User: The target is a bacterial bifunctional deaminase-reductase C-terminal domain-containing protein from Actinomycetes.

Target sequence: MGHNLPKVIITTTASIDGRITLSRDARLIQPEAARRWATMKPDGADELLGSRRAEHGATVTIEGSGSFVDDDGPPIVLPNPELPESELRRDVIPRRTPLWFVVADSRGRVDWSFTGDDTTSLLILVCDATPLGYLQLLRDKGISYLNAGREQVDLEEGLAKIAATLGAHTVVADSGGTFNAALLRAGLVDEIDVVILPGLIGGTGTPSIMDGNPLGSTGLPIRTELIDAQITPTGMVRTRYRVINESGPKAEQRV

Starting minibinder: KPFSADELLENFWEFKDKLMFDLRKMKKEGFSKEEIKEEFLRQAKKFIKKLREYYGLENYEVFSILLYEIQALYFEMKKMLEEK

A model of the two together, with the target as the first chain:
Amino acid sequence: MGHNLPKVIITTTASIDGRITLSRDARLIQPEAARRWATMKPDGADELLGSRRAEHGATVTIEGSGSFVDDDGPPIVLPNPELPESELRRDVIPRRTPLWFVVADSRGRVDWSFTGDDTTSLLILVCDATPLGYLQLLRDKGISYLNAGREQVDLEEGLAKIAATLGAHTVVADSGGTFNAALLRAGLVDEIDVVILPGLIGGTGTPSIMDGNPLGSTGLPIRTELIDAQITPTGMVRTRYRVINESGPKAEQRV
Amino acid sequence: KPFSADELLENFWEFKDKLMFDLRKMKKEGFSKEEIKEEFLRQAKKFIKKLREYYGLENYEVFSILLYEIQALYFEMKKMLEEK
């Protein structure tokens, strides 16, 4: 049922009250926000946070394009397609590296400047609705891309292609709460690995570990089982939970 | 080498200030948008290589932070080119 999918682990770092940034408008790639966020980080935090991908044996990370562009920003200027549609819609991997940084970009919103190095390559998940000019842009820049889905990127299909095409056994998702919610609600996540920093942020609408649409009046929380909990001498708590999928490709069979 | 996101970001912000100063100077001196974009990419590639080698080529977190920060700086450079 889901045996052709990789293991998917959400890694996230949050305040005690579950917030992953300081406010809706604060992005931690900005210097001022990063410095304020860092006031919650005790000694050893960066080493703990940076070790999780290697501990899980992940050769691929995945996230959505929202980390790089505003939802309501102007579209980028695209080149005219020079190749036929049938050629542009193929899966394309012009070079291979041991590690992969994958971004889902259904609409073709990001004009990439840095595309990889000797050890790590960018790969874009696109779909049938992605403009041909964007695929031409990716070709011109030598960026790998895989086609998964029709009107938007289909994450199940994308993850299956990542496993098959890149030989990936484990994928880490280190993204925002909306992307985490999409993965979780699709039944694609095996584990969530949370480091809790010793701080409180608060605020209605502050981005959290899991965002997305509100739970409907008949919706149930996604259940989990604790795998491990670690307490550091400096006041961080790391918890790992197995996700109990009730539906989707990783749904558990009843015994 | 122990990874420190704070150390990396401080190095990046120093790089950003120097790069943007150099690119604005090129614009005032009449260099084309394409020449300025090429200089951005040249300096960014050199900076990325230096930090990746310093922290270790297998460190995903370093790659992820640099990807995000360089991409944001690239958008800032493009916005600067459209001023005036």

Advisor: The structures and binding changes here are computed predictions, not laboratory measurements.

User: What does F3V+E69D do?

Advisor: This candidate is predicted to bind worse, so the start remains the reference. The binder's loop residue Phe3 rests against target Asp46, which valine hardly reaches. Asp69 keeps its contact with target Ile29, but binder Glu61 loses its salt bridge to Arg53. Either shortened side chain could be responsible.

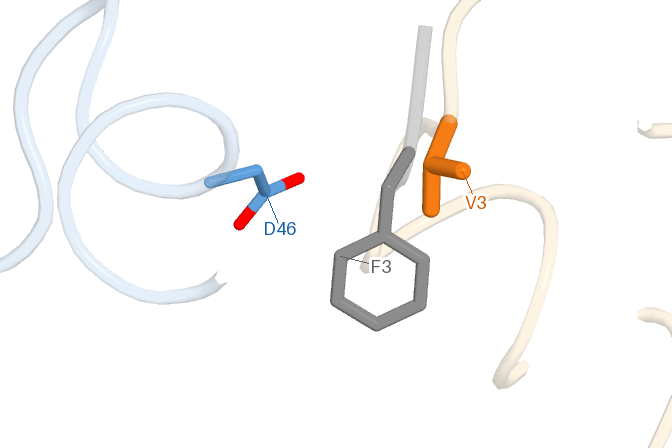
F3V beside target Asp46, with the old side chain gray, the new one orange and the target blue. Only one of the repeated predictions is pictured each time, with dashes for its possible hydrogen bonds; the text counts only contacts that most of the models share.

User: And Y60M?

Advisor: It is predicted to bind better and becomes the reference. On the binder's third helix, Tyr60 hydrogen-bonds to the backbone of target Thr59 and Val60. Methionine gives up those bonds but still nestles against Arg53, Thr61 and Leu99, suggesting that a flexible, nonpolar fit matters more here.

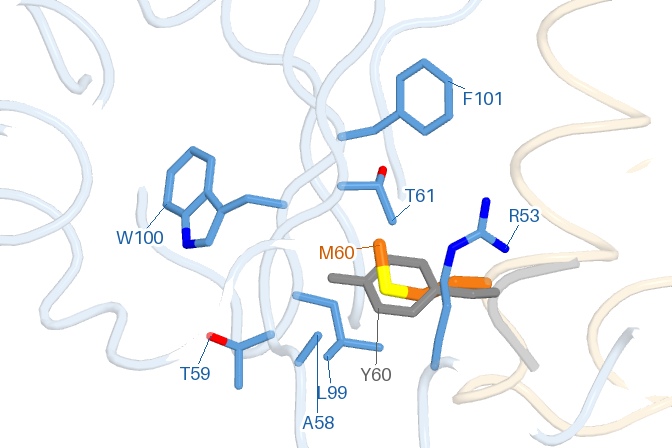
Y60M among target Arg53, Thr59, Thr61 and Leu99.

User: How does M60R+K79L fare?

Advisor: Predicted binding is far worse. Arg60 hydrogen-bonds to the backbone of target Arg53 and Ala58, but brings a positive charge beside Arg53 and nonpolar Leu99. Leu79 forfeits lysine's salt bridge to target Asp70. Both changes plausibly hurt.

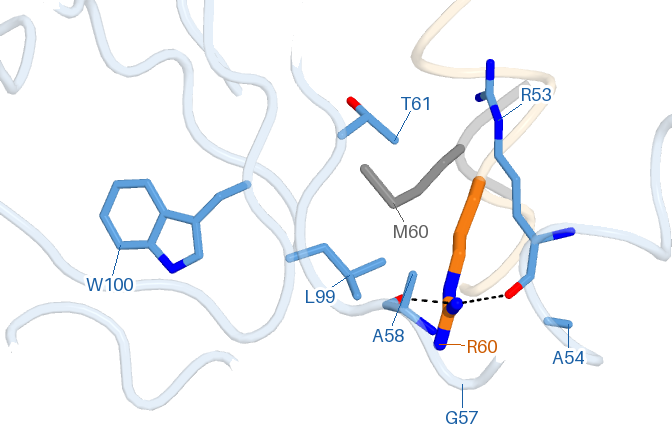
M60R near target Arg53, Ala58 and Leu99.

User: What about M60Y+Q71R?

Advisor: The pair is predicted to bind far worse. Gln71, on the binder's third helix, hydrogen-bonds to the backbone of target Asp111 and Ser113 and to the serine's side chain. Arginine trades these for a bond to Phe68's backbone. Restoring Tyr60 undoes the earlier gain, but the larger drop suggests glutamine's network matters too.

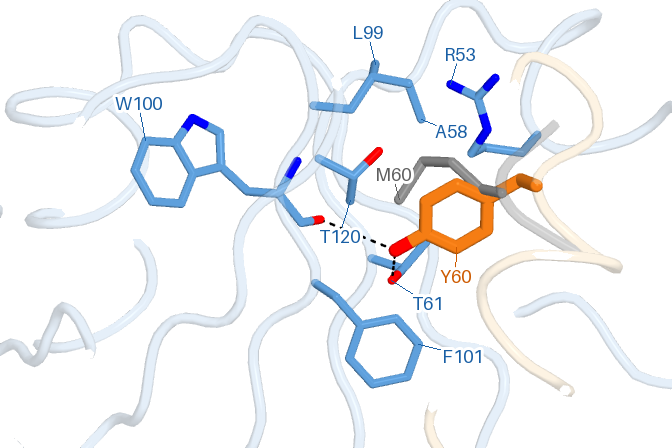
M60Y beside target Arg53, Thr61, Trp100 and Phe101.

User: What happens with E58V+Y74S?

Advisor: Binding is expected to be far worse. Val58, in a binder loop, gains contact with target Thr119, while Ser74 replaces tyrosine's packing against target Ser113 with a hydrogen bond. Losing the ring may matter, as may binder Arg52's lost bond to Thr120, but the contacts don't clearly explain so large a drop.

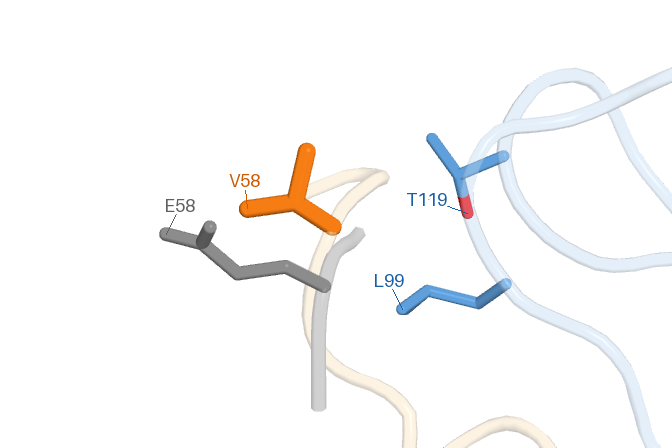
E58V near target Leu99 and Thr119.

User: And F3L+E61D?

Advisor: This too is predicted to bind far worse. Leu3 has no stable hold on the target, whereas phenylalanine meets Asp46. Asp61 forms a salt bridge with target Arg53, yet the binder's first helix loses contacts from Glu10 to Arg35 and Trp13 to Ala34. That loosening may outweigh the new bridge.

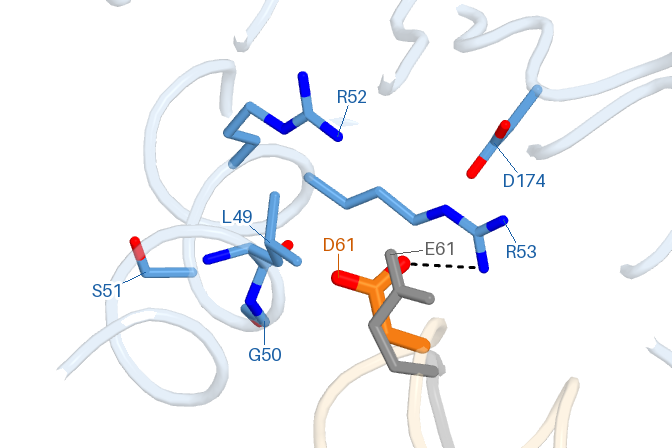
E61D among target Gly50, Arg53 and Asp174.

User: How does W13F+L57K compare?

Advisor: It is predicted to bind about as well, and the reference stays. Phe13 keeps tryptophan's contacts with target Pro31 and Arg35 but loses Ala34 and a hydrogen bond to Ile29's backbone. In the binder's loop, Lys57 adds a salt bridge to target Asp118. The effects may cancel, or both may be small.

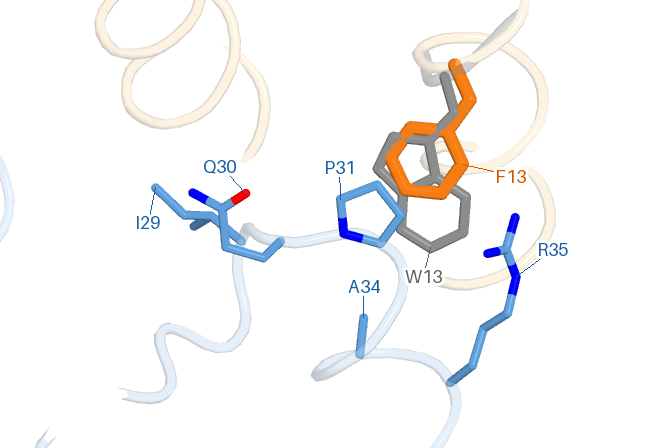
W13F beside target Ile29, Pro31, Ala34 and Arg35.

User: What does R52W+E58L give?

Advisor: Far worse predicted binding. The binder cannot be placed reliably, so its new contacts are unknown. In the reference, Arg52 on the second helix forms a salt bridge with target Asp117 and hydrogen-bonds to Thr120, while Glu58 only grazes target Leu99. Losing arginine therefore seems the likelier cause.

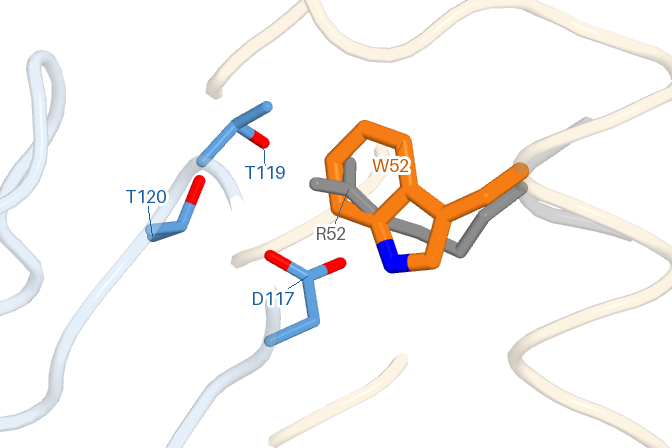
R52W with target Asp117, Thr119 and Thr120.

User: And M60F?

Advisor: Phenylalanine is predicted to bind worse than methionine. It keeps contact with target Arg53, Thr61 and Leu99 and adds Trp100 and Thr120, while binder Arg52 loses its bond to Thr120. As with tyrosine, a rigid ring seems to fit less comfortably, despite touching more.

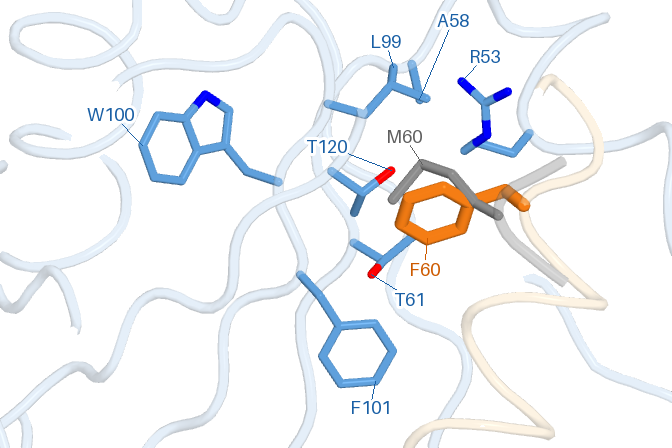
M60F among target Arg53, Leu99, Trp100 and Thr120.

User: What about L57S+Y68H?

Advisor: This candidate is predicted to bind better, and both mutations join the reference. Ser57 hydrogen-bonds to target Thr119, where leucine only makes nonpolar contact. On the third helix, His68 gives up tyrosine's contact with target Ile29, stays against Phe68, and hydrogen-bonds to Glu63 and Ser67. Satisfying these polar groups probably helps, though neither mutation is tested alone.

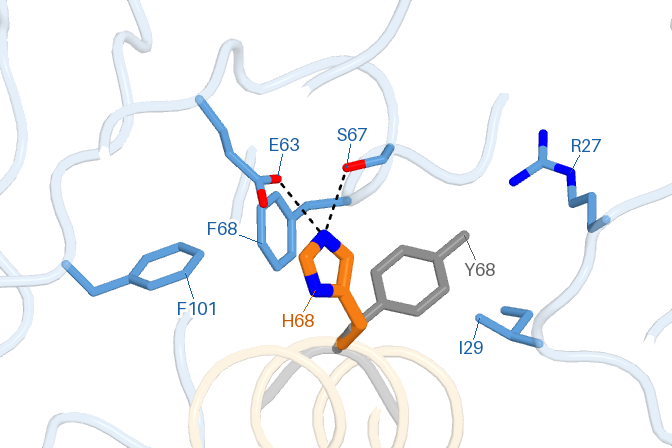
Y68H near target Ile29, Glu63, Ser67 and Phe68.

User: How does E69Q+F75N do?

Advisor: Better binding is predicted, making this the new reference. Gln69 stays against target Ile29 and adds a hydrogen bond to its backbone; an amide can donate such a bond, unlike charged glutamate. Further along the helix, Asn75 settles against target Asp70, which phenylalanine merely skims. Either amide, or both, could supply the gain.

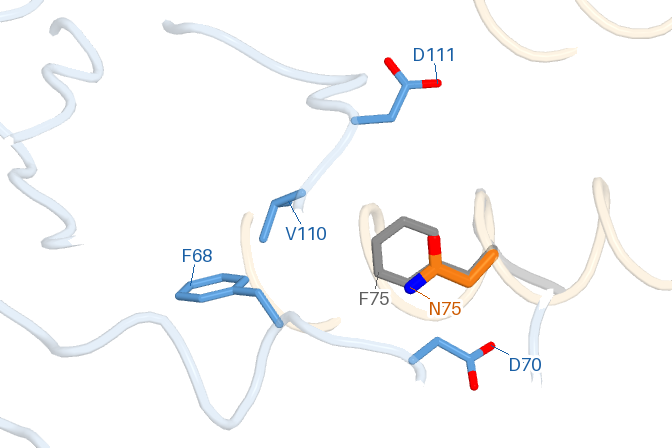
F75N beside target Phe68, Asp70, Val110 and Asp111.

User: And M60P+E61Q?

Advisor: The pair is predicted to bind worse. Pro60 retains target Arg53 but loses methionine's contacts with Leu99, Phe101 and Thr120, and may strain the helix. Gln61 exchanges the salt bridge that glutamate now makes with target Arg53 for a hydrogen bond to Gly50's backbone.

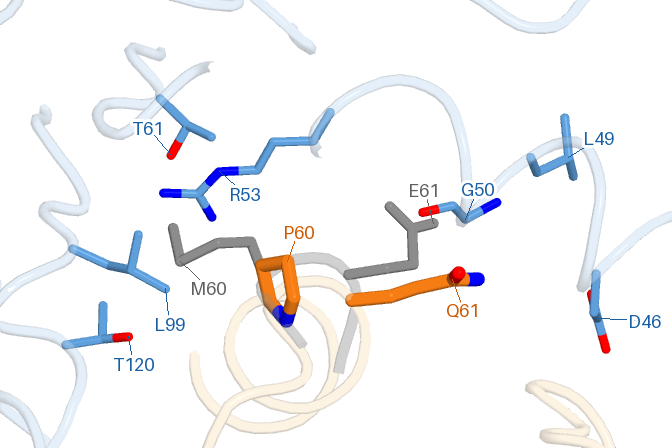
M60P+E61Q among target Gly50, Arg53, Leu99 and Thr120.

User: What comes of L41H+I70T?

Advisor: Predicted binding is essentially unchanged, so neither is kept. His41 on the second helix still touches target Ser113, and Thr70 on the third still meets target Phe114. Both positions appear to tolerate more polar residues, although binder Gln71 loses its bond to Ser113's side chain.

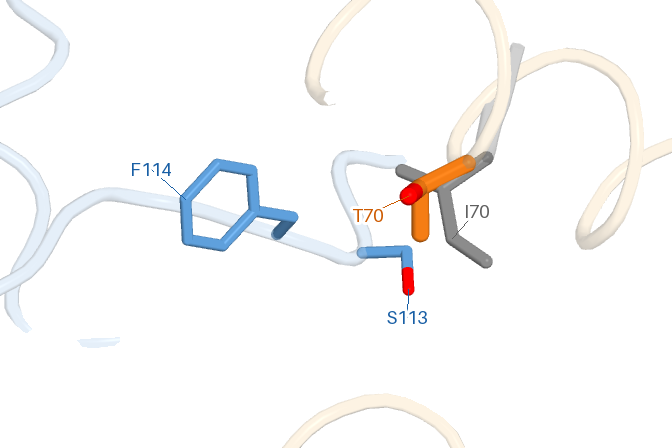
I70T near target Ser113 and Phe114.

User: How about D6E+W13F?

Advisor: It is predicted to bind worse. On the first helix, Glu6 preserves the salt bridge to target Lys41 and reaches Ala38, but remains near like-charged Asp46. Phe13 holds target Pro31 while losing Ala34 and Arg35. The smaller ring may cost packing, but W13F also appears in a neutral pair, so the cause is uncertain.

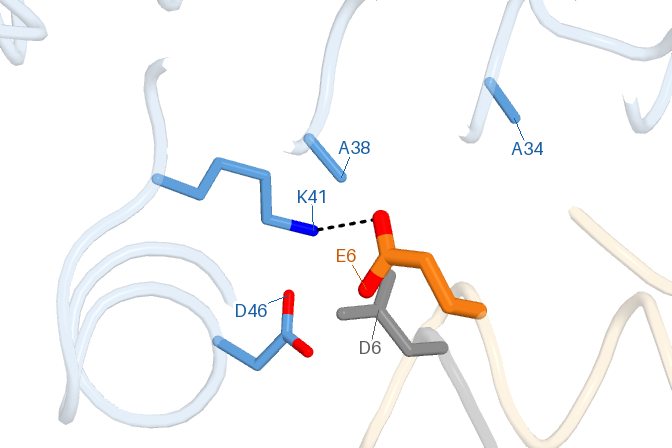
D6E beside target Ala38, Lys41 and Asp46.

User: And F3R+E58W?

Advisor: Again, worse binding is predicted. Arg3 loses phenylalanine's contacts with target Asp46 and Gly50, forming no lasting salt bridge despite its charge. Trp58 only brushes target Asp117 and Thr119, while binder Arg52 and Ser57 lose their hydrogen bonds to Thr120 and Thr119. Either site could explain the decline.

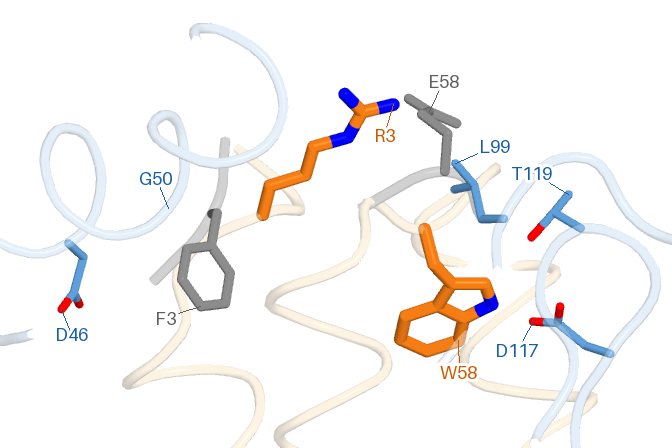
F3R+E58W with target Asp46, Gly50, Asp117 and Thr119.

User: What does E82Y do?

Advisor: It is predicted to bind about the same, leaving the reference in place. Near the end of the binder's third helix, either side chain lies against target Pro74, so the ring apparently adds little.

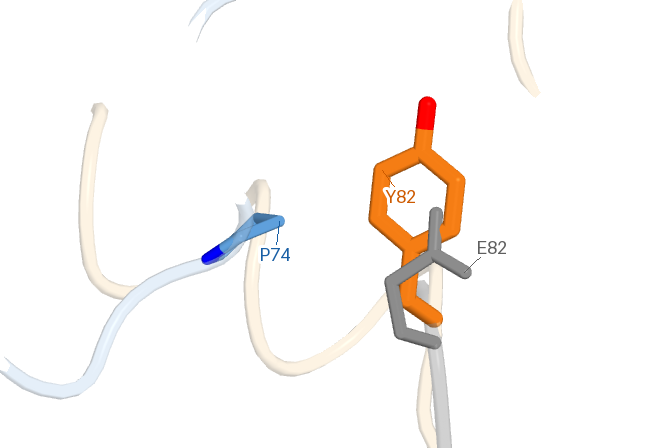
E82Y beside target Pro74.

User: Which candidate is best overall?

Advisor: The one carrying L57S+Y60M+Y68H+E69Q+F75N is predicted to bind far better than the start, with a confidently modelled interface.

Its sequence: KPFSADELLENFWEFKDKLMFDLRKMKKEGFSKEEIKEEFLRQAKKFIKKLREYYGSENMEVFSILLHQIQALYNEMKKMLEEK

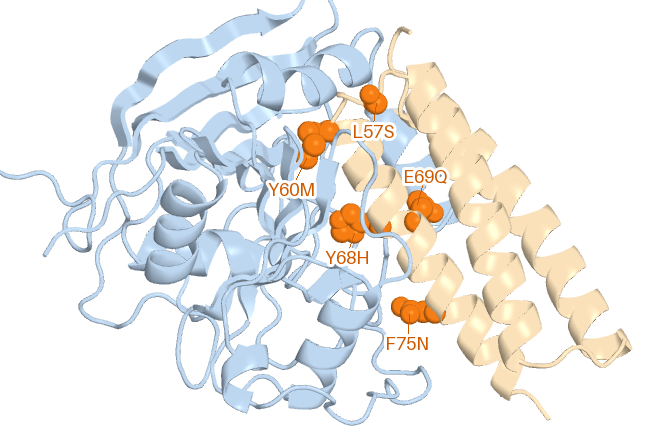
The final complex, with the target pale blue, the binder pale orange and side chains that differ from the start as orange spheres.

User: What does this target want from a binder?

Advisor: The predictions favor a nonpolar center on the binder's third helix. Flexible Met60, against target Arg53, Leu99 and Phe101, has the clearest support. Binder Phe63 and Leu67 cover the aromatic patch around target Phe101 and Phe114, though neither is varied.

Around that center, they favor hydrogen-bonding side chains: binder Ser57 for target Thr119, His68 for Glu63 and Ser67, Gln69 for Ile29's backbone, and Gln71 for Asp111 and Ser113. Binder Asn75 sits against target Asp70, positive Arg52 and Lys79 pair with target Asp117 and Asp70, and aromatic Phe3 and Trp13 cover target Asp46 and Pro31. These preferences come from paired mutations and are less certain.

The predictions disfavor aromatic rings at binder position 60 and, more tentatively, arginine or proline there, arginine at 71, and replacing Phe3, Arg52 or Tyr74. Every candidate with a hydrophobic replacement for Glu58 is also predicted to bind worse, though each carries a second mutation.